# Antibody Fv variants against Dictyostelium gacHH

The target was the Rho GTPase-activating protein gacHH from Dictyostelium discoideum.

Target sequence: SNKESLPFRRDVIEKVINHLRENSLDTEGIFRLSGNMESVRGIVKSFAHGEPNLSFEVHNISNALKHYLRSLDPPLIPYEFFLMLLDARKNEDAETIRNIFWKIPSDNRVVLTLLVDLMVKISENSNVNKMNSKNLSIVFGPTILKPRTPTLDRMALMTETQLQCGIIQTFIEDFHYIF

Starting Fv, numbered sequentially along each chain rather than by an antibody scheme: VH: EVQLVESGGDLVQPGGSLRLSCAASGFTFSTYNMHWVRQAPGKGLEWVSFISDDSSVISYADSVKDRFTISRDNAKKSLYLQMTSLRAEDTAVYYCAKDKWEAFDIWGQGTLVTVSS VL: EIVMTQSPATLSVSPGERATLSCRASQSVRSDLHWYQQKPGQAPRRLIYSASTRATGIPARFSGSGSGTEFTLTISSLQSEDFAIYYCQQFSDWPPTFGGGTKVEIK

This is the structural model for those sequences.
Amino acid sequence: SNKESLPFRRDVIEKVINHLRENSLDTEGIFRLSGNMESVRGIVKSFAHGEPNLSFEVHNISNALKHYLRSLDPPLIPYEFFLMLLDARKNEDAETIRNIFWKIPSDNRVVLTLLVDLMVKISENSNVNKMNSKNLSIVFGPTILKPRTPTLDRMALMTETQLQCGIIQTFIEDFHYIF
Amino acid sequence: EVQLVESGGDLVQPGGSLRLSCAASGFTFSTYNMHWVRQAPGKGLEWVSFISDDSSVISYADSVKDRFTISRDNAKKSLYLQMTSLRAEDTAVYYCAKDKWEAFDIWGQGTLVTVSS
Amino acid sequence: EIVMTQSPATLSVSPGERATLSCRASQSVRSDLHWYQQKPGQAPRRLIYSASTRATGIPARFSGSGSGTEFTLTISSLQSEDFAIYYCQQFSDWPPTFGGGTKVEIK
């Protein structure tokens, strides 16, 4: 467990996502299969320092992006939006989800749009890469949407996790309506 | 030779507790999501619980979510199901199953849990 | 939750003949539909995943088709070892759910 979070670098994340858009759509298990841990750690450091090193096999890059996003504090979707989004998802209210998305700060919205668009492109090619919207939602749900104070209630935690995944799945499946 | 081996099934009284274990071998356990699925005698298959590879996503069937706790130990290549407040309707063969692309590609042979007074 | 309905509940078929098993979802599961075979006293075995892809080691006589809400498992020439119960399953959305099964038995 790392005591320090990593800085949010919009320009780095955009460059990494664009690289993956060009190089990962045909890759089986992208964001799901492991990379080389030593390489991944080095790549994450390069992201944090603003100098992304993309000269690695695509699984190492995708794993590095996942770990980098997981290490952000605050997360990509700021803490104040967590409960609102979960409630909207519980009520299956895509219109409210859309309204909440547009209240997110502009730098975060741009990155989130690029990230979800990448997930849409991957899921559209899931016959080849095996990563449908459900699979991607399990990967990215807890990665980019987190509570400010984690609950100690196990049942509440389980419900929150299911809703976190559901939000990401909604983003992917209703991308053109929400974004 | 990919294998999943369940253990811990037993005869227990209603209200009792039981811990099931599933030992994995022949694949990289730490990279796969896992499930518990049960089958009551003479009945169909019923999903029970899910845990993601890093335990960050956990889910339960409504019928068990107040009473069962799924966990895993990736270093020991083991999956667990802690069951409490057992009821007669929990009587079933319990299977652990490996998730691959949202299907269950490898199943254990199951362990029988009987809840009877 | 997505309800999976299998029909018929029991299908009596002579060896060498074709068997057709149906699975209907209460809402679209796209192609995220999977088929399993279970023989008495044994664990289920995955046959078909993603609607139409045969699992490794599954004979070519097994084929799956469909998308959305309607799916079919076809066994083109039944062998003696194919008499079993067949289940469909989805995980397009939480929770994963199974159909009630179709028992294929000798006529």

Every structure and every effect on binding described here was computed, not measured.

## The light CDR3 and the heavy loops around Arg32 and Ile138 of the target

The first candidate combined heavy Thr31Leu with light Trp94Phe. The threonine had made a backbone hydrogen bond with target Arg32, and the tryptophan had rested against target Ile138 and Gln162. The variant was predicted to perform far worse than the starting design, which remained the parent. It had no dependable docked position, so there were no new contacts to read. The smaller ring may have covered target Ile138 less well, but the two swaps could not be separated.

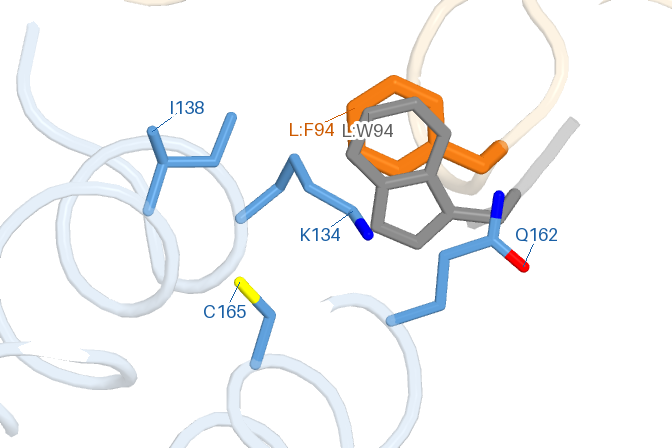
Light Trp94Phe near target Lys134, Ile138, Gln162 and Cys165, with the old side chain gray, the new one orange and the target residues blue. The close-ups each come from a single predicted structure, whose polar contacts are dashed; the discussion ignores those that don't recur across predictions.

Next came light Phe91Trp with light Ser92Leu. The phenylalanine had leaned on target Lys134, while the serine had a backbone hydrogen bond with target Gln169. This candidate was expected to associate more readily, and it became the parent. Light Trp91 reached target Ile138 as well as Lys134, and light Leu92 kept the backbone bond. Heavy Glu102 gained a salt bridge to target Lys134 and a hydrogen bond to target Asn135, and heavy Trp101 met target Leu33, although light Asp93 lost its bridge to target Arg89. The larger ring plausibly filled the interface better, but the gain belonged to the pair.

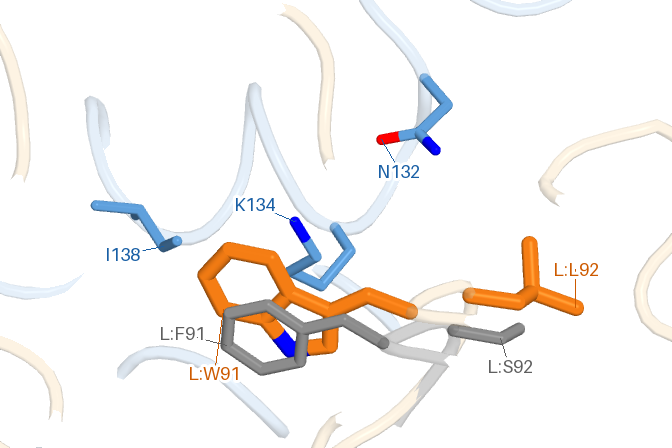
Light Phe91Trp and Ser92Leu beside target Asn132, Lys134 and Ile138.

Heavy Phe50Met was then paired with light Leu92Ser, replacing a ring that lay against target Ile138 and the residue bonded through its backbone to target Gln169. The computed verdict was strongly unfavorable, and neither swap was kept. The Fv could not be placed reliably. Since serine at light 92 had allowed a defined complex at the start, I suspected the loss of the heavy ring, though that swap was never tested alone.

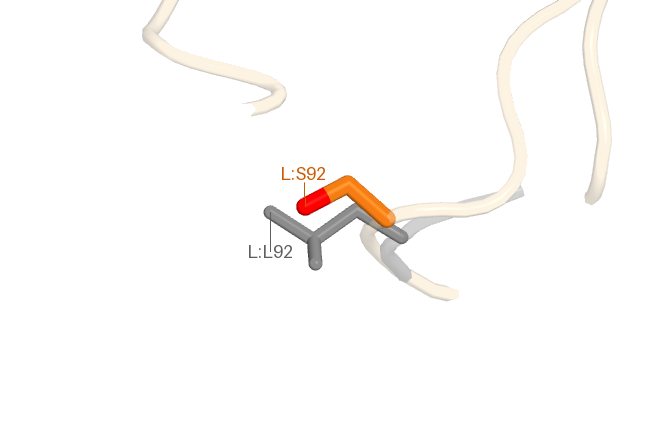
Light Leu92Ser, with the parent laid onto the new pose.

## Both CDR3 loops at the target's Lys134 helix

Heavy Glu102Ser changed a residue that had lain along target Asn132, Lys134 and Asn135, forming a salt bridge with the lysine and a hydrogen bond with Asn135. It produced much weaker predicted binding, so the parent stood. No trustworthy arrangement of the complex emerged. Serine was probably too short, as well as uncharged, to maintain that polar network.

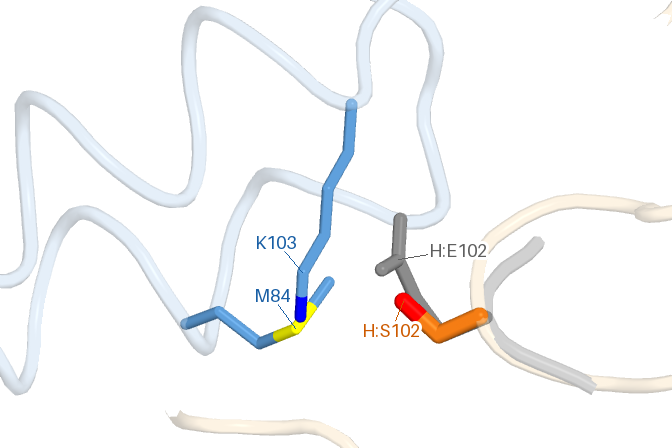
Heavy Glu102Ser with target Met84 and Lys103, the parent superposed on the new pose.

Heavy Glu102Asn put an amide into the same network. In the calculation it hurt binding, though less severely than serine, and the glutamate stayed. The asparagine hydrogen-bonded to target Lys134 and Asn135 but could not form the salt bridge, and contacts elsewhere with target Arg154, Met155 and Gln169 fell away. Neutral hydrogen bonds seemed only a partial substitute for a charge facing the lysine.

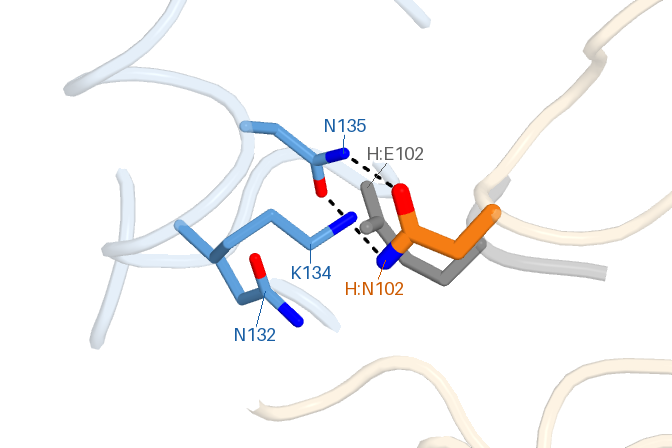
Heavy Glu102Asn beside target Asn132, Lys134 and Asn135.

Light Trp91Tyr exchanged the indole that had spanned target Lys134 and Ile138 for a phenol. This candidate was predicted to perform far worse than the parent and was dropped. Its placement was too uncertain to interpret. Lost coverage of target Ile138 was a reasonable guess, but an incomplete one, because the starting design had docked with phenylalanine here. The added hydroxyl may also have been awkward to accommodate.

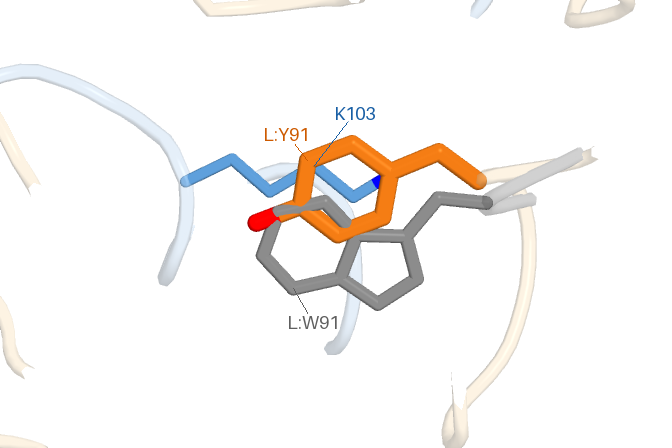
Light Trp91Tyr with target Lys103, the parent overlaid on the new pose.

Heavy Glu102Asp took one methylene out of the acid facing target Asn132, Lys134 and Asn135. The variant was expected to associate far more readily, and it became the parent. The aspartate kept the salt bridge and hydrogen-bonded to both asparagines. Light Trp94 now also touched target Lys134, and light Arg30 bonded to target Ser126, while heavy Lys65 left target Met155 and light Leu92 lost its bond to target Gln169. Read alongside serine and asparagine, this suggested that the site favored a negative charge, and that the shorter acid positioned it better.

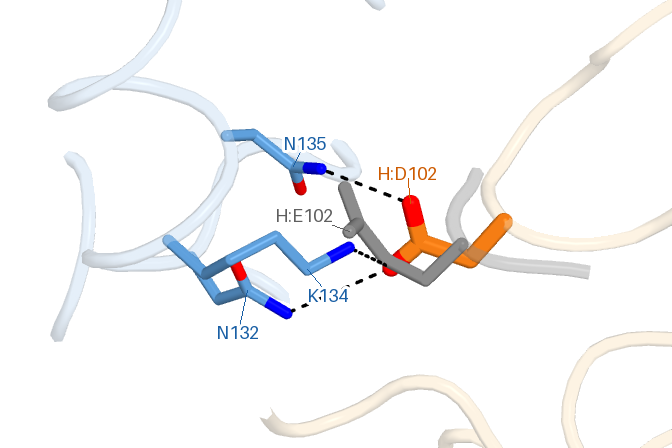
Heavy Glu102Asp among target Asn132, Lys134 and Asn135.

## Heavy position 33 and the surrounding loops

Heavy Asn33Asp placed an acid where an amide had hydrogen-bonded to target Arg32. The predicted verdict was unfavorable, and the asparagine was retained. Yet the aspartate did form a salt bridge with the arginine, and light Ser31 gained a hydrogen bond to target Asn127, so the contacts did not explain the result. With heavy Asp53 already paired to that arginine, a second acid may not have repaid the cost of shedding its water.

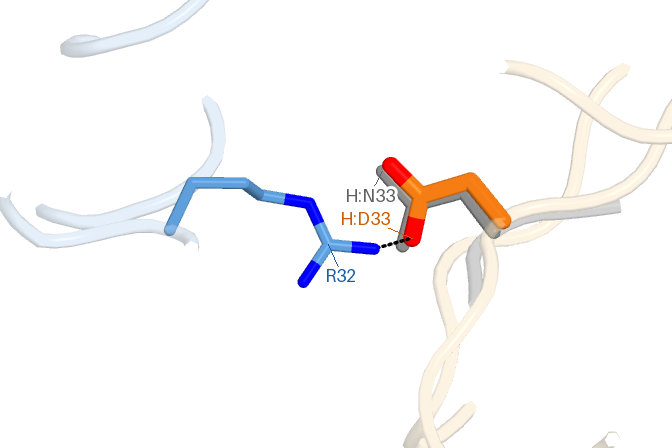
Heavy Asn33Asp next to target Arg32.

Heavy Asn33Trp replaced the same partner of target Arg32, this time alongside light Ser31Tyr, where the serine had only grazed target Asn127. The pair left modelled binding essentially unaltered and was not carried forward. The tryptophan spread over target Arg32, Asn135, Ile138 and Val139, and the tyrosine settled against Asn127. Among other shifts, heavy Asp53 lost its salt bridge to target Arg32, and light Arg30 its bond to target Ser126. Added packing may have been offset by lost polar contacts.

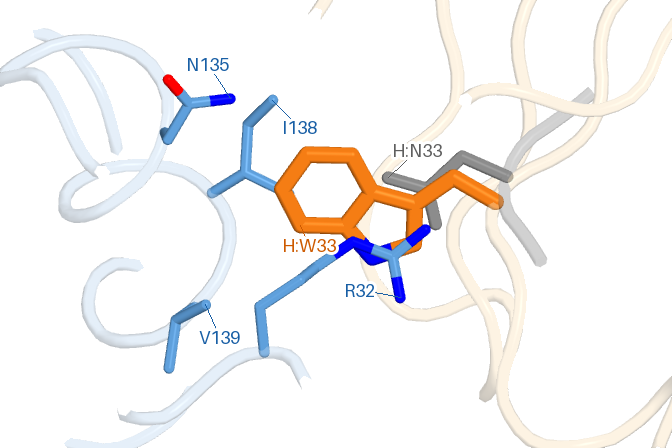
Heavy Asn33Trp with target Arg32, Asn135, Ile138 and Val139.

Heavy Asn33Trp was also combined with heavy Val57Leu, whose valine had sat among target Ile138, Pro142, Thr161 and Cys165. By prediction this neither helped nor hurt appreciably, and the parent was unchanged. The tryptophan covered the same patch as before, while the leucine traded target Pro142 for Gln162. Target Arg32 gained a salt bridge to heavy Asp99 but lost its bonds to heavy Thr31 and Asp53. It looked like an exchange of contacts with little net benefit.

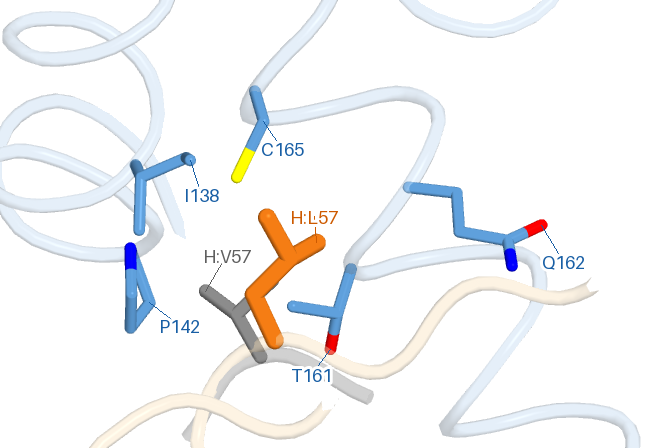
Heavy Val57Leu amid target Ile138, Pro142, Thr161, Gln162 and Cys165.

Another candidate joined heavy Asn33Tyr to heavy Ser59Met. The asparagine had its hydrogen bond to target Arg32, and the serine had scarcely reached target Gln162. This variant was predicted to perform better, and it became the parent. The tyrosine lay against target Arg32 and Ile138, the methionine packed against Gln162, and heavy Trp101 also met the arginine. Unlike the tryptophan candidates, this one preserved the heavy Asp53 salt bridge. Adding packing without that sacrifice was a likely advantage, though either swap could have supplied the gain.

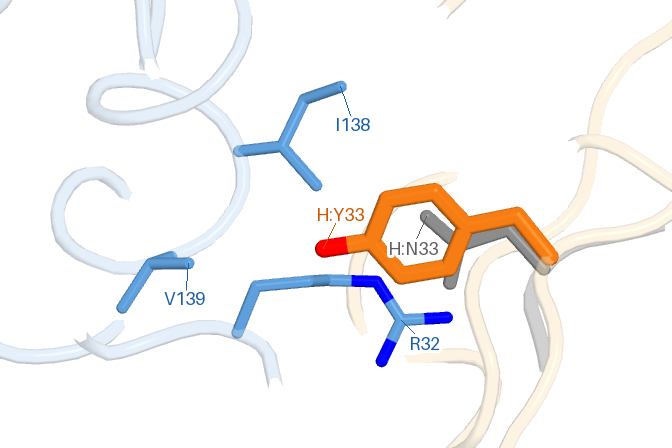
Heavy Asn33Tyr beside target Arg32, Ile138 and Val139.

Heavy Tyr33Trp and light Trp91Tyr then interchanged two rings that both touched target Ile138. The heavy tyrosine had also contacted target Arg32, and the light tryptophan had held target Lys134 by packing and a backbone hydrogen bond. The candidate was expected to associate less readily and was set aside. Heavy Trp33 added target Asn135 and Val139, but heavy Asp53 again lost its bridge, and heavy Trp101 left the arginine. Light Tyr91 kept target Lys134 but not Ile138, and light Asp93 lost a hydrogen bond to target Gln169. Its earlier showing alone made the light swap the likelier cause, without clearing the heavy one.

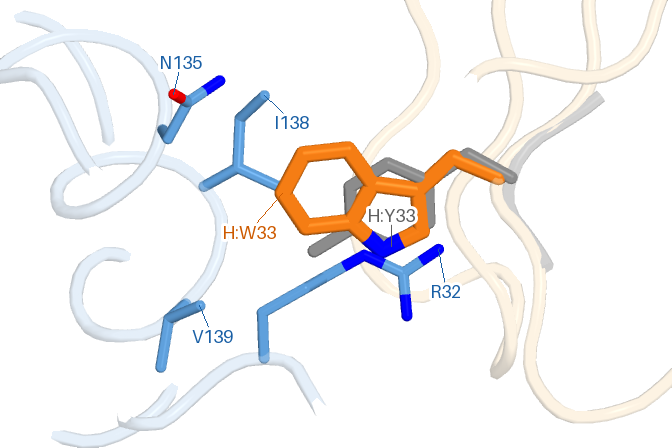
Heavy Tyr33Trp near target Arg32, Asn135, Ile138 and Val139.

## The rim of the interface

Heavy Ser56Tyr enlarged a small residue that had rested on target Pro142. It produced weaker predicted binding, so the serine stayed. The ring kept the proline contact and reached target Arg70, but target Arg32 lost its bonds to heavy Thr31 and Asp53 and paired with heavy Asp99 instead. The extra bulk may have shifted the heavy loops at a cost the new contact could not cover.

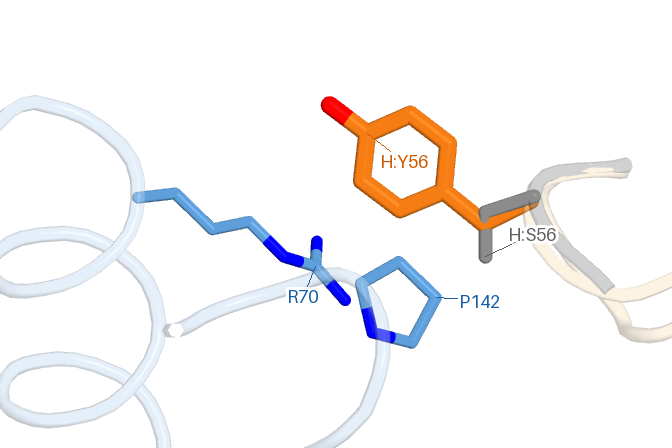
Heavy Ser56Tyr with target Arg70 and Pro142.

Heavy Tyr32Asp came with light Asp93Ser. The tyrosine had merely brushed target Arg32, and the light aspartate had hydrogen-bonded to target Gln169. Computed binding was about the same, and the parent was kept. Heavy Asp32 remained marginal, and light Ser93 had no consistent partner. The light chain gained contacts with target Asn127 and Asn132, while heavy Asp53 lost its bridge and heavy Ser56 left target Pro142. Both swapped positions seemed tolerant, unless their effects cancelled.

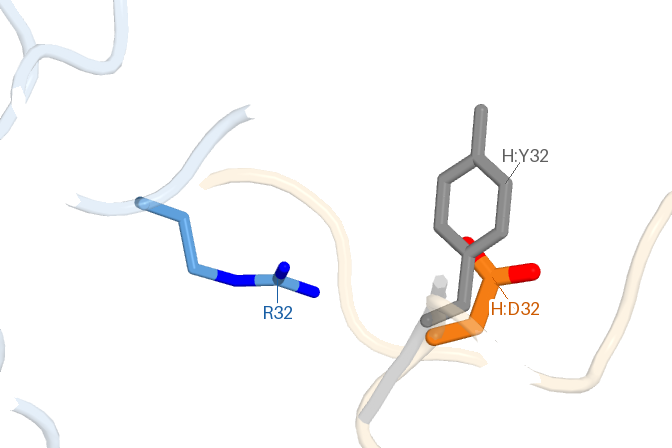
Heavy Tyr32Asp near target Arg32.

## The interface as a whole

The best design carried heavy Asn33Tyr, Ser59Met and Glu102Asp with light Phe91Trp and Ser92Leu. It was predicted to bind far better than the start, with a confidently modelled interface.

Final sequence: VH: EVQLVESGGDLVQPGGSLRLSCAASGFTFSTYYMHWVRQAPGKGLEWVSFISDDSSVIMYADSVKDRFTISRDNAKKSLYLQMTSLRAEDTAVYYCAKDKWDAFDIWGQGTLVTVSS VL: EIVMTQSPATLSVSPGERATLSCRASQSVRSDLHWYQQKPGQAPRRLIYSASTRATGIPARFSGSGSGTEFTLTISSLQSEDFAIYYCQQWLDWPPTFGGGTKVEIK

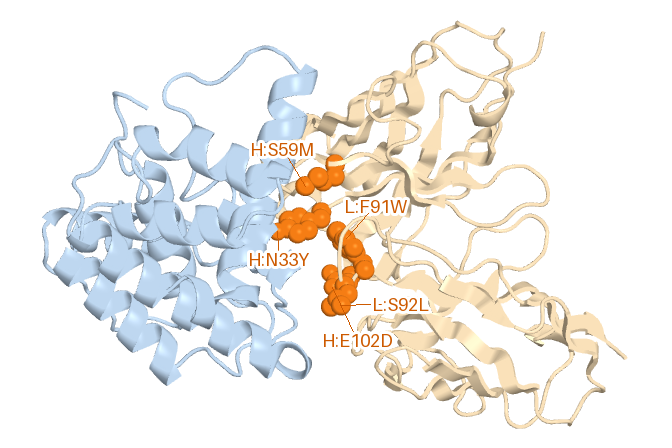
The whole final complex, with the target pale blue, the binder pale orange and the side chains that differ from the start as orange spheres.

What the predictions favored most clearly was a short acid at heavy 102, facing target Lys134 between Asn132 and Asn135. Around target Ile138 they favored an aromatic cluster, with tryptophan at light 91 and, on the less direct evidence of paired swaps, light Trp94, heavy Phe50 and heavy Tyr33. Heavy Val57 and Met59 extended the packing toward target Thr161 and Gln162, while heavy Trp101 and Asp53 engaged the target loop bearing Arg32.

The predictions argued against serine or asparagine at heavy 102, tyrosine at light 91 or heavy 56, and aspartate at heavy 33. Extra contacts alone were not enough: larger side chains accompanied a predicted gain only when the salt bridge from heavy Asp53 to target Arg32 and the polar network at target Lys134 were both in place.